Scientist: The target is the SPOR domain-containing protein from Acinetobacter haemolyticus: MVIVEAPSEASAPVSNDPAAAVAAEENPPQPHQASFILQVRSYPDPDSADARRAEIILNGLSADVVKSVENGKIWYRVVSGPYDSQDAAVAAQQTLQHSGIDSIVVKR

The starting nanobody, numbered sequentially along its chain, is: QVQLQESGGGLVQAGGSLRLSCAASGSISSNAEMGWYRQAPGKQREFVAISISRFTSYAGSVKGRFTISRDNAKNTVYLQMNSLEPEDTAVYYCNVFQGTKDYWGQGTQVTVSA

Where do they meet?

Colleague: The site spans the target's strand residues Q39 to Y43, the helix around S48 to L58, and the stretch from S99 to I104. All structures and binding effects here are computed, not measured. Mutations are always in the nanobody, and each trial is compared with the parent, the best design so far.

Scientist: What does I50L+T100V+D102M do?

Colleague: Predicted binding hardly changes. L50 keeps target Y43 and reaches R41, while V100 covers the same patch as threonine, target D102 to I104. Binder residues 102 and 95 lose their salt bridge and hydrogen bond to target R41. Extra packing may offset that. The parent stays.

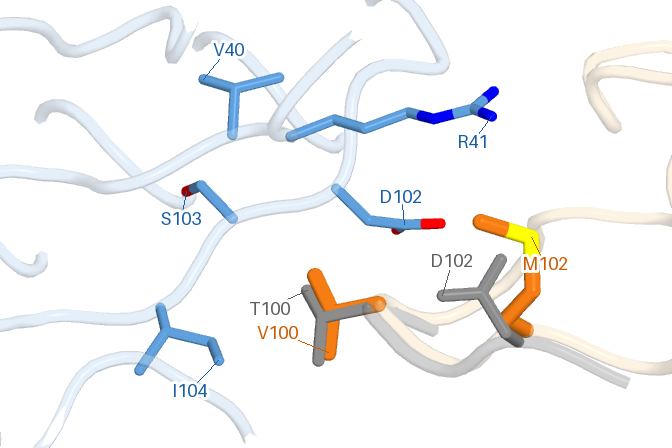
T100V and D102M near target R41 and D102 to I104, with old side chains gray, new ones orange and the target blue. Only one of the repeated predictions is pictured each time, with dashes for its possible hydrogen bonds; the text goes by what most predictions agree on, which may be fewer bonds.

Scientist: And I50V+R54G+G99E?

Colleague: Predicted binding is far weaker, with no reliable pose. Valine shortens the CDR2 side chain resting on target Y43, and E99 brings an acid to where glycine's backbone bonded to target D102. Either could hurt; R54 only grazed target E55.

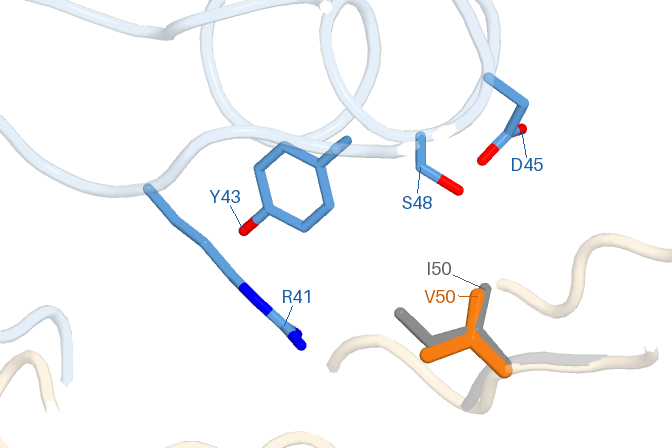
I50V laid onto the parent's pose, near target R41, Y43, D45 and S48.

Scientist: How about N31F+E33D+F97R?

Colleague: That is predicted to impair binding severely, leaving the pose uncertain. Binder N31 lay against target G100, E33 paired with R41 and R52, and F97 rested on R41. An arginine at 97 might repel R41, but the mutations can't be judged separately.

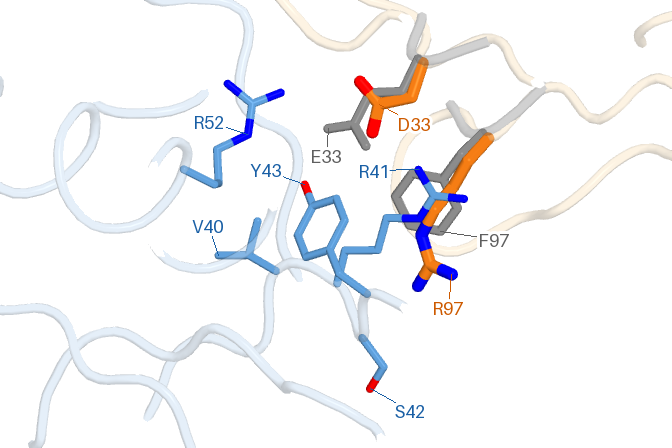
E33D and F97R laid onto the parent's pose, near target R41, Y43 and R52.

Scientist: What happens with E33L+R54N+D102A?

Colleague: Predicted binding is much weaker, and no placement is convincing. Both binder acids that paired with target R41 are gone, as is the link to R52, probably leaving those arginines without countercharges.

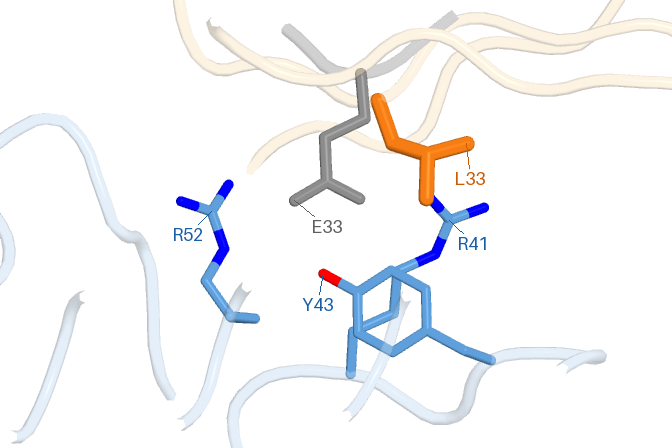
E33L laid onto the parent's pose, near target R41, Y43 and R52.

Scientist: And I50V+S57D?

Colleague: The pair is predicted to diminish binding sharply, with no dependable pose. Binder S57 hydrogen-bonded to target D45, which an aspartate would likely repel. I50V has now appeared in two large losses, though never alone.

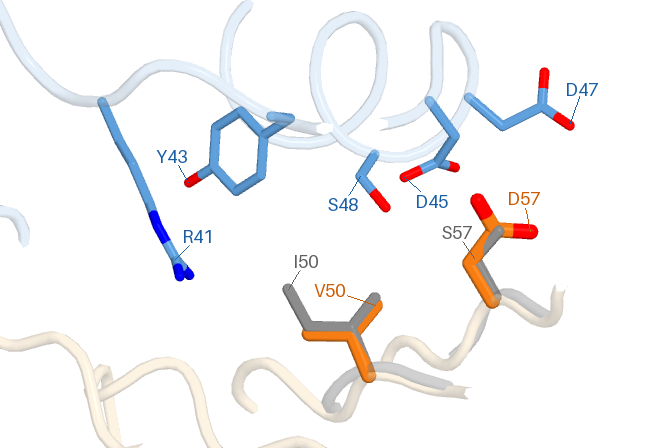
S57D and I50V laid onto the parent's pose, near target Y43, D45 and D47.

Scientist: What about G99A?

Colleague: Predicted binding is about the same. This CDR3 position still hydrogen-bonds to target D102 through its backbone, so a methyl group apparently fits. It isn't carried forward.

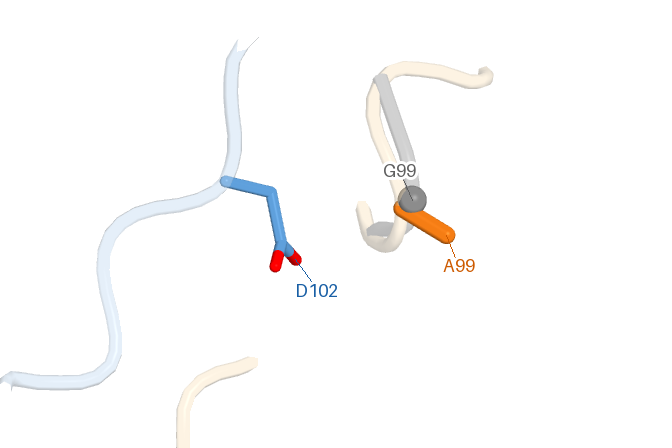
G99A beside target D102.

Scientist: And F97Y?

Colleague: It is predicted to improve binding. The CDR3 ring still lies against target R41, and tyrosine adds a hydrogen bond to the backbone of target V40, presumably through its hydroxyl. This becomes the parent.

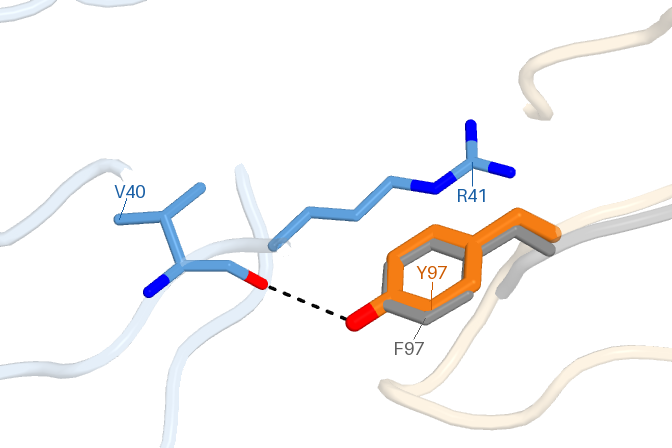
F97Y beside target V40 and R41.

Scientist: What does F55D+S57R+Y97T do?

Colleague: Predicted binding is far weaker, and the pose is unresolved. Two binder rings disappear: F55, which covered target D47, S48 and A51, and Y97 against R41. Losing that packing is a plausible cause, though arginine also replaces the serine bonded to target D45.

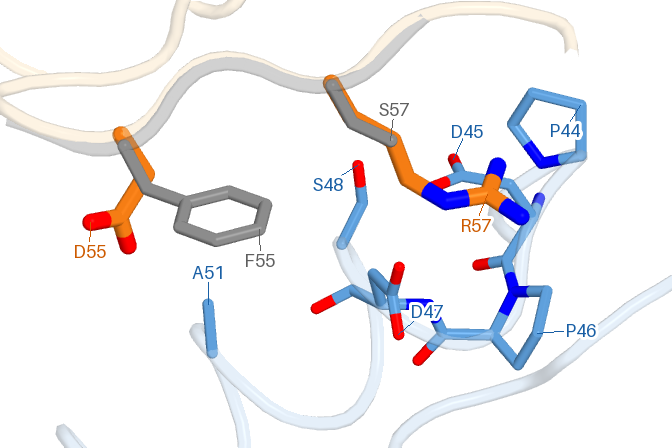
S57R and F55D laid onto the parent's pose, near target D45, D47, S48 and A51.

Scientist: And E33G?

Colleague: This alone is predicted to impair binding greatly, with no trustworthy pose. Glycine removes CDR1's salt bridges to target R41 and R52, along with a hydrogen bond and packing to Y43. That side chain looks like an anchor.

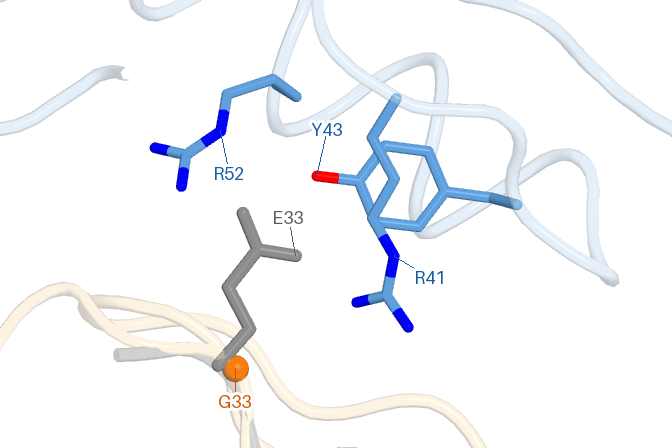
E33G laid onto the parent's pose, near target R41, Y43 and R52.

Scientist: How does N31H+S53T fare?

Colleague: Predicted binding holds level. Histidine sits against target G100 as asparagine did. Threonine gives up serine's hydrogen bond to target E55, only brushing it and R52. Neither mutation is kept.

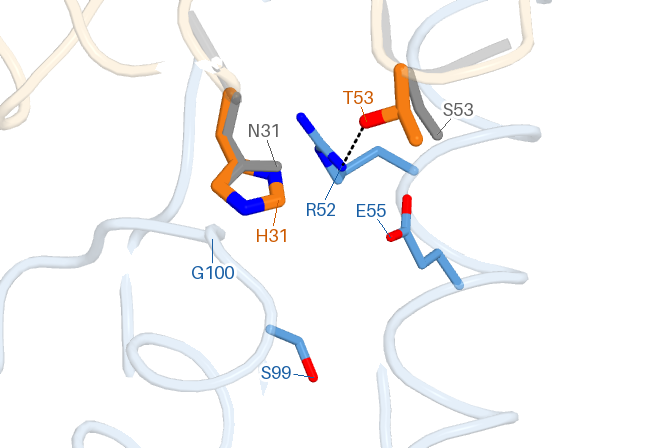
N31H and S53T near target R52, E55, S99 and G100.

Scientist: And S53G?

Colleague: There is little change in predicted binding. Glycine makes no lasting contact with the target, so the serine's bond to target E55 seems dispensable. The parent stays.

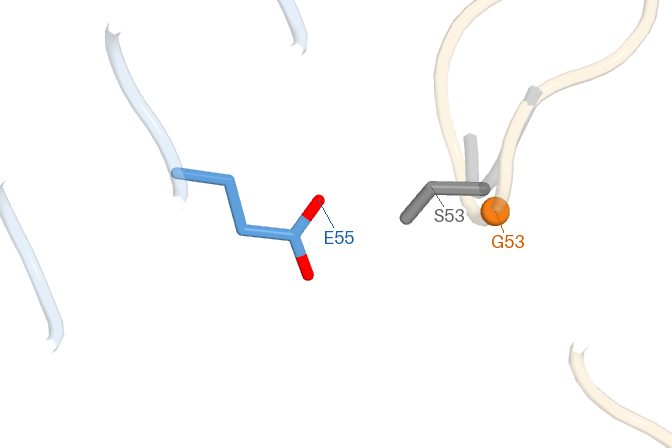
S53G near target E55.

Scientist: What about Q98G+T100R?

Colleague: Together they are predicted to diminish binding heavily, and no pose is well supported. Binder Q98 only skimmed target D102, while T100 rested on D102, S103 and I104. Arginine may suit that patch poorly, or glycine may loosen CDR3.

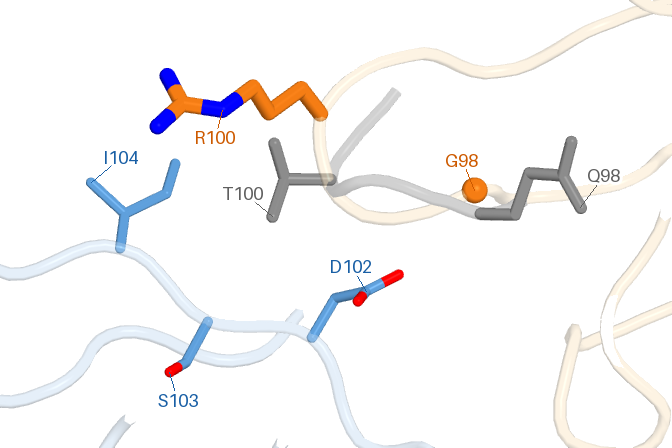
T100R and Q98G near target D102, S103 and I104.

Scientist: And E33D+S53G+T100F?

Colleague: Predicted binding is stronger, and this becomes the parent. Binder D33 keeps glutamate's partners, G53 has only faint contact, and F100 lays a larger, nonpolar side chain on target D102 to I104. The pose shifts: framework contacts with target P44 and K73 go, while binder S29 and N31 gain hydrogen bonds to the target's G100 backbone and R52, respectively. S53G alone was neutral, but credit within this set is unclear. E33D's earlier loss evidently depended on its context.

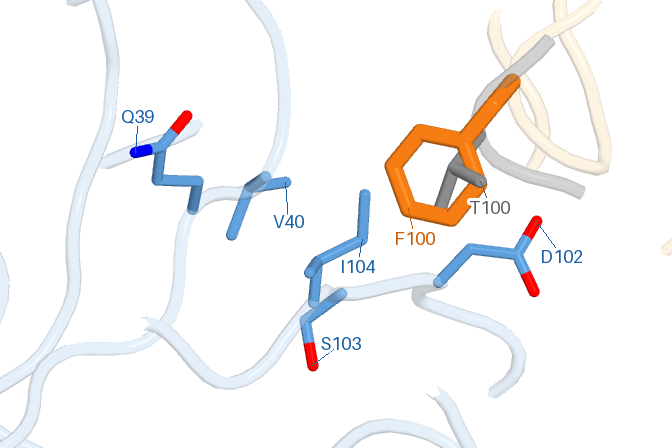
T100F near target Q39, V40 and D102 to I104.

Scientist: What does I28V do?

Colleague: Predicted binding is essentially unchanged. Neither side chain at this CDR1 position touches the target consistently, and isoleucine stays.

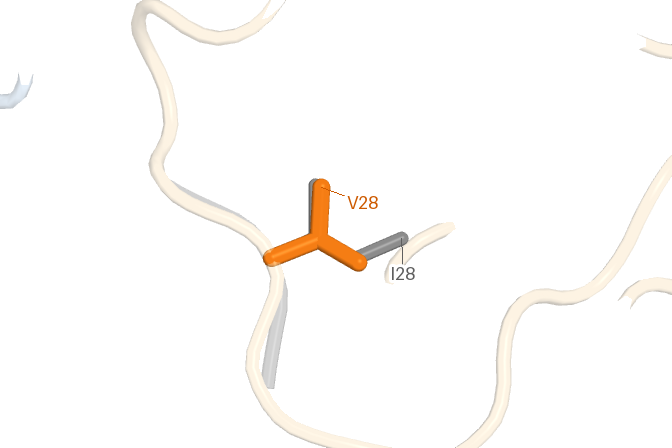
I28V, with no target residue close enough to draw.

Scientist: And S29G+I52N+G99D?

Colleague: Predicted binding is much weaker, and the pose moves. G29 loses its hold on target G100. Binder I52 packed against target Y43, S48, A51 and R52; asparagine keeps only R52, adding a hydrogen bond to E55. D99 puts a like charge near target D102, and binder N31 loses its bonds to R52. Any of these could contribute.

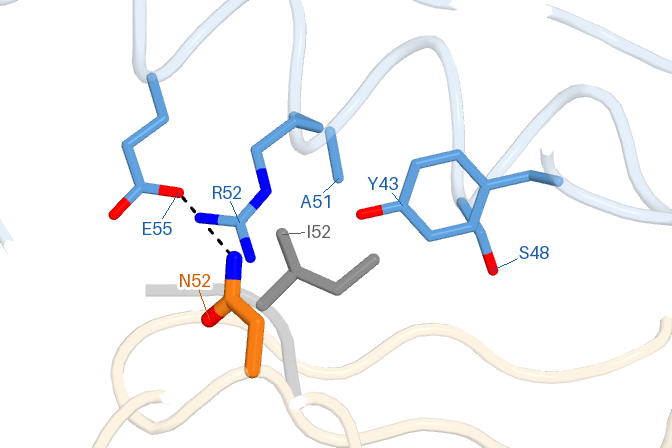
I52N near target Y43, S48, A51, R52 and E55.

Scientist: How about S29E+Y97L?

Colleague: That is predicted to impair binding badly, with no credible pose. Binder S29 bonded to the backbone of target G100, where glutamate may be too bulky. Y97, no longer bonded to target V40 in this parent, still lay against R41, and leucine lacks its flat face. Either could be responsible.

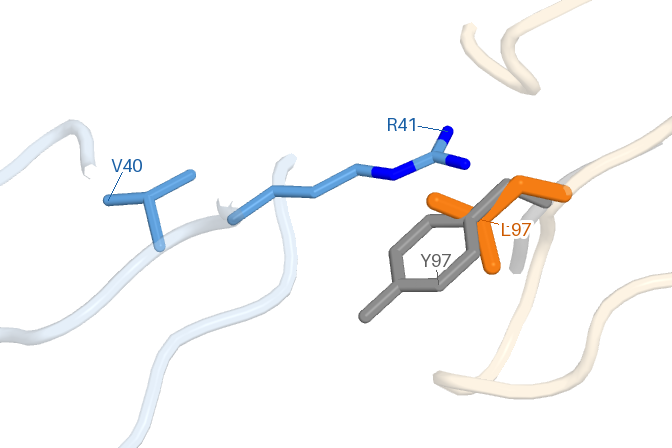
Y97L near target V40 and R41.

Scientist: And S57V+K101L?

Colleague: The pair is predicted to boost binding and is kept. Valine rests against target D47, as serine did in the shifted pose, and binder position 101 has no stable target contact before or after. The contacts don't explain this gain.

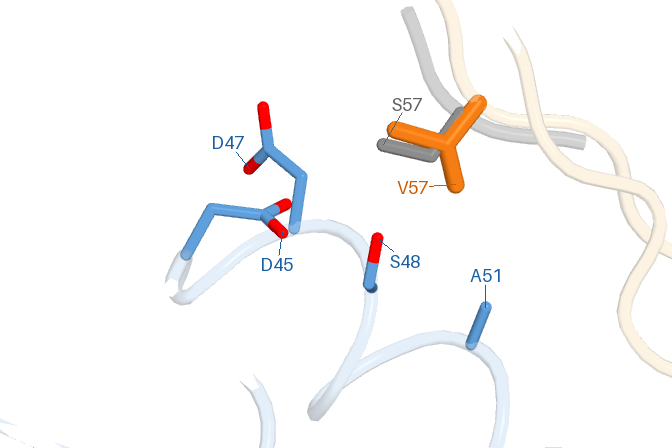
S57V near target D45, D47, S48 and A51.

Scientist: Which design is best overall?

Colleague: That one, carrying E33D+S53G+S57V+F97Y+T100F+K101L. Its predicted binding is far stronger than the starting design's, and its interface is confidently modelled. The sequence is: QVQLQESGGGLVQAGGSLRLSCAASGSISSNADMGWYRQAPGKQREFVAISIGRFTVYAGSVKGRFTISRDNAKNTVYLQMNSLEPEDTAVYYCNVYQGFLDYWGQGTQVTVSA

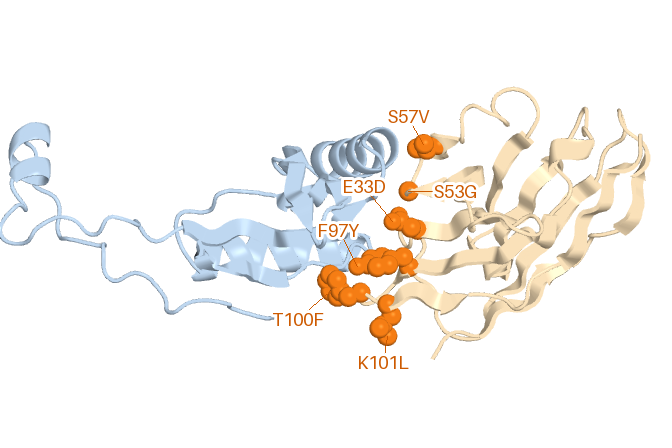
The final complex, target pale blue and nanobody pale orange, with side chains that differ from the start as orange spheres.

Scientist: So what does this target want?

Colleague: The predictions favor an acid at binder position 33, engaging target R41, R52 and Y43; that has the clearest single-mutation support. They also favor an aromatic at 97 against R41, with tyrosine ahead of phenylalanine. Binder D102 pairs with R41 too, although one variant tolerated its loss.

Around that center, the best model has nonpolar binder residues: I52 and F55 on the target helix, V57 by target D47, and F100 on target D102 to I104. Binder S29 and N31 hydrogen-bond to the target's G100 backbone and R52, binder R54 pairs with target E55, and a small residue at 99 bonds through its backbone to target D102. Binder positions 28 and 53 tolerated the changes tried.

The predictions argue against removing the acid at 33. Less certainly, since these changes came in combinations, they disfavor acids at 57 or 99 facing target aspartates, valine at 50, arginine at 100, and losing the rings at 55 or 97.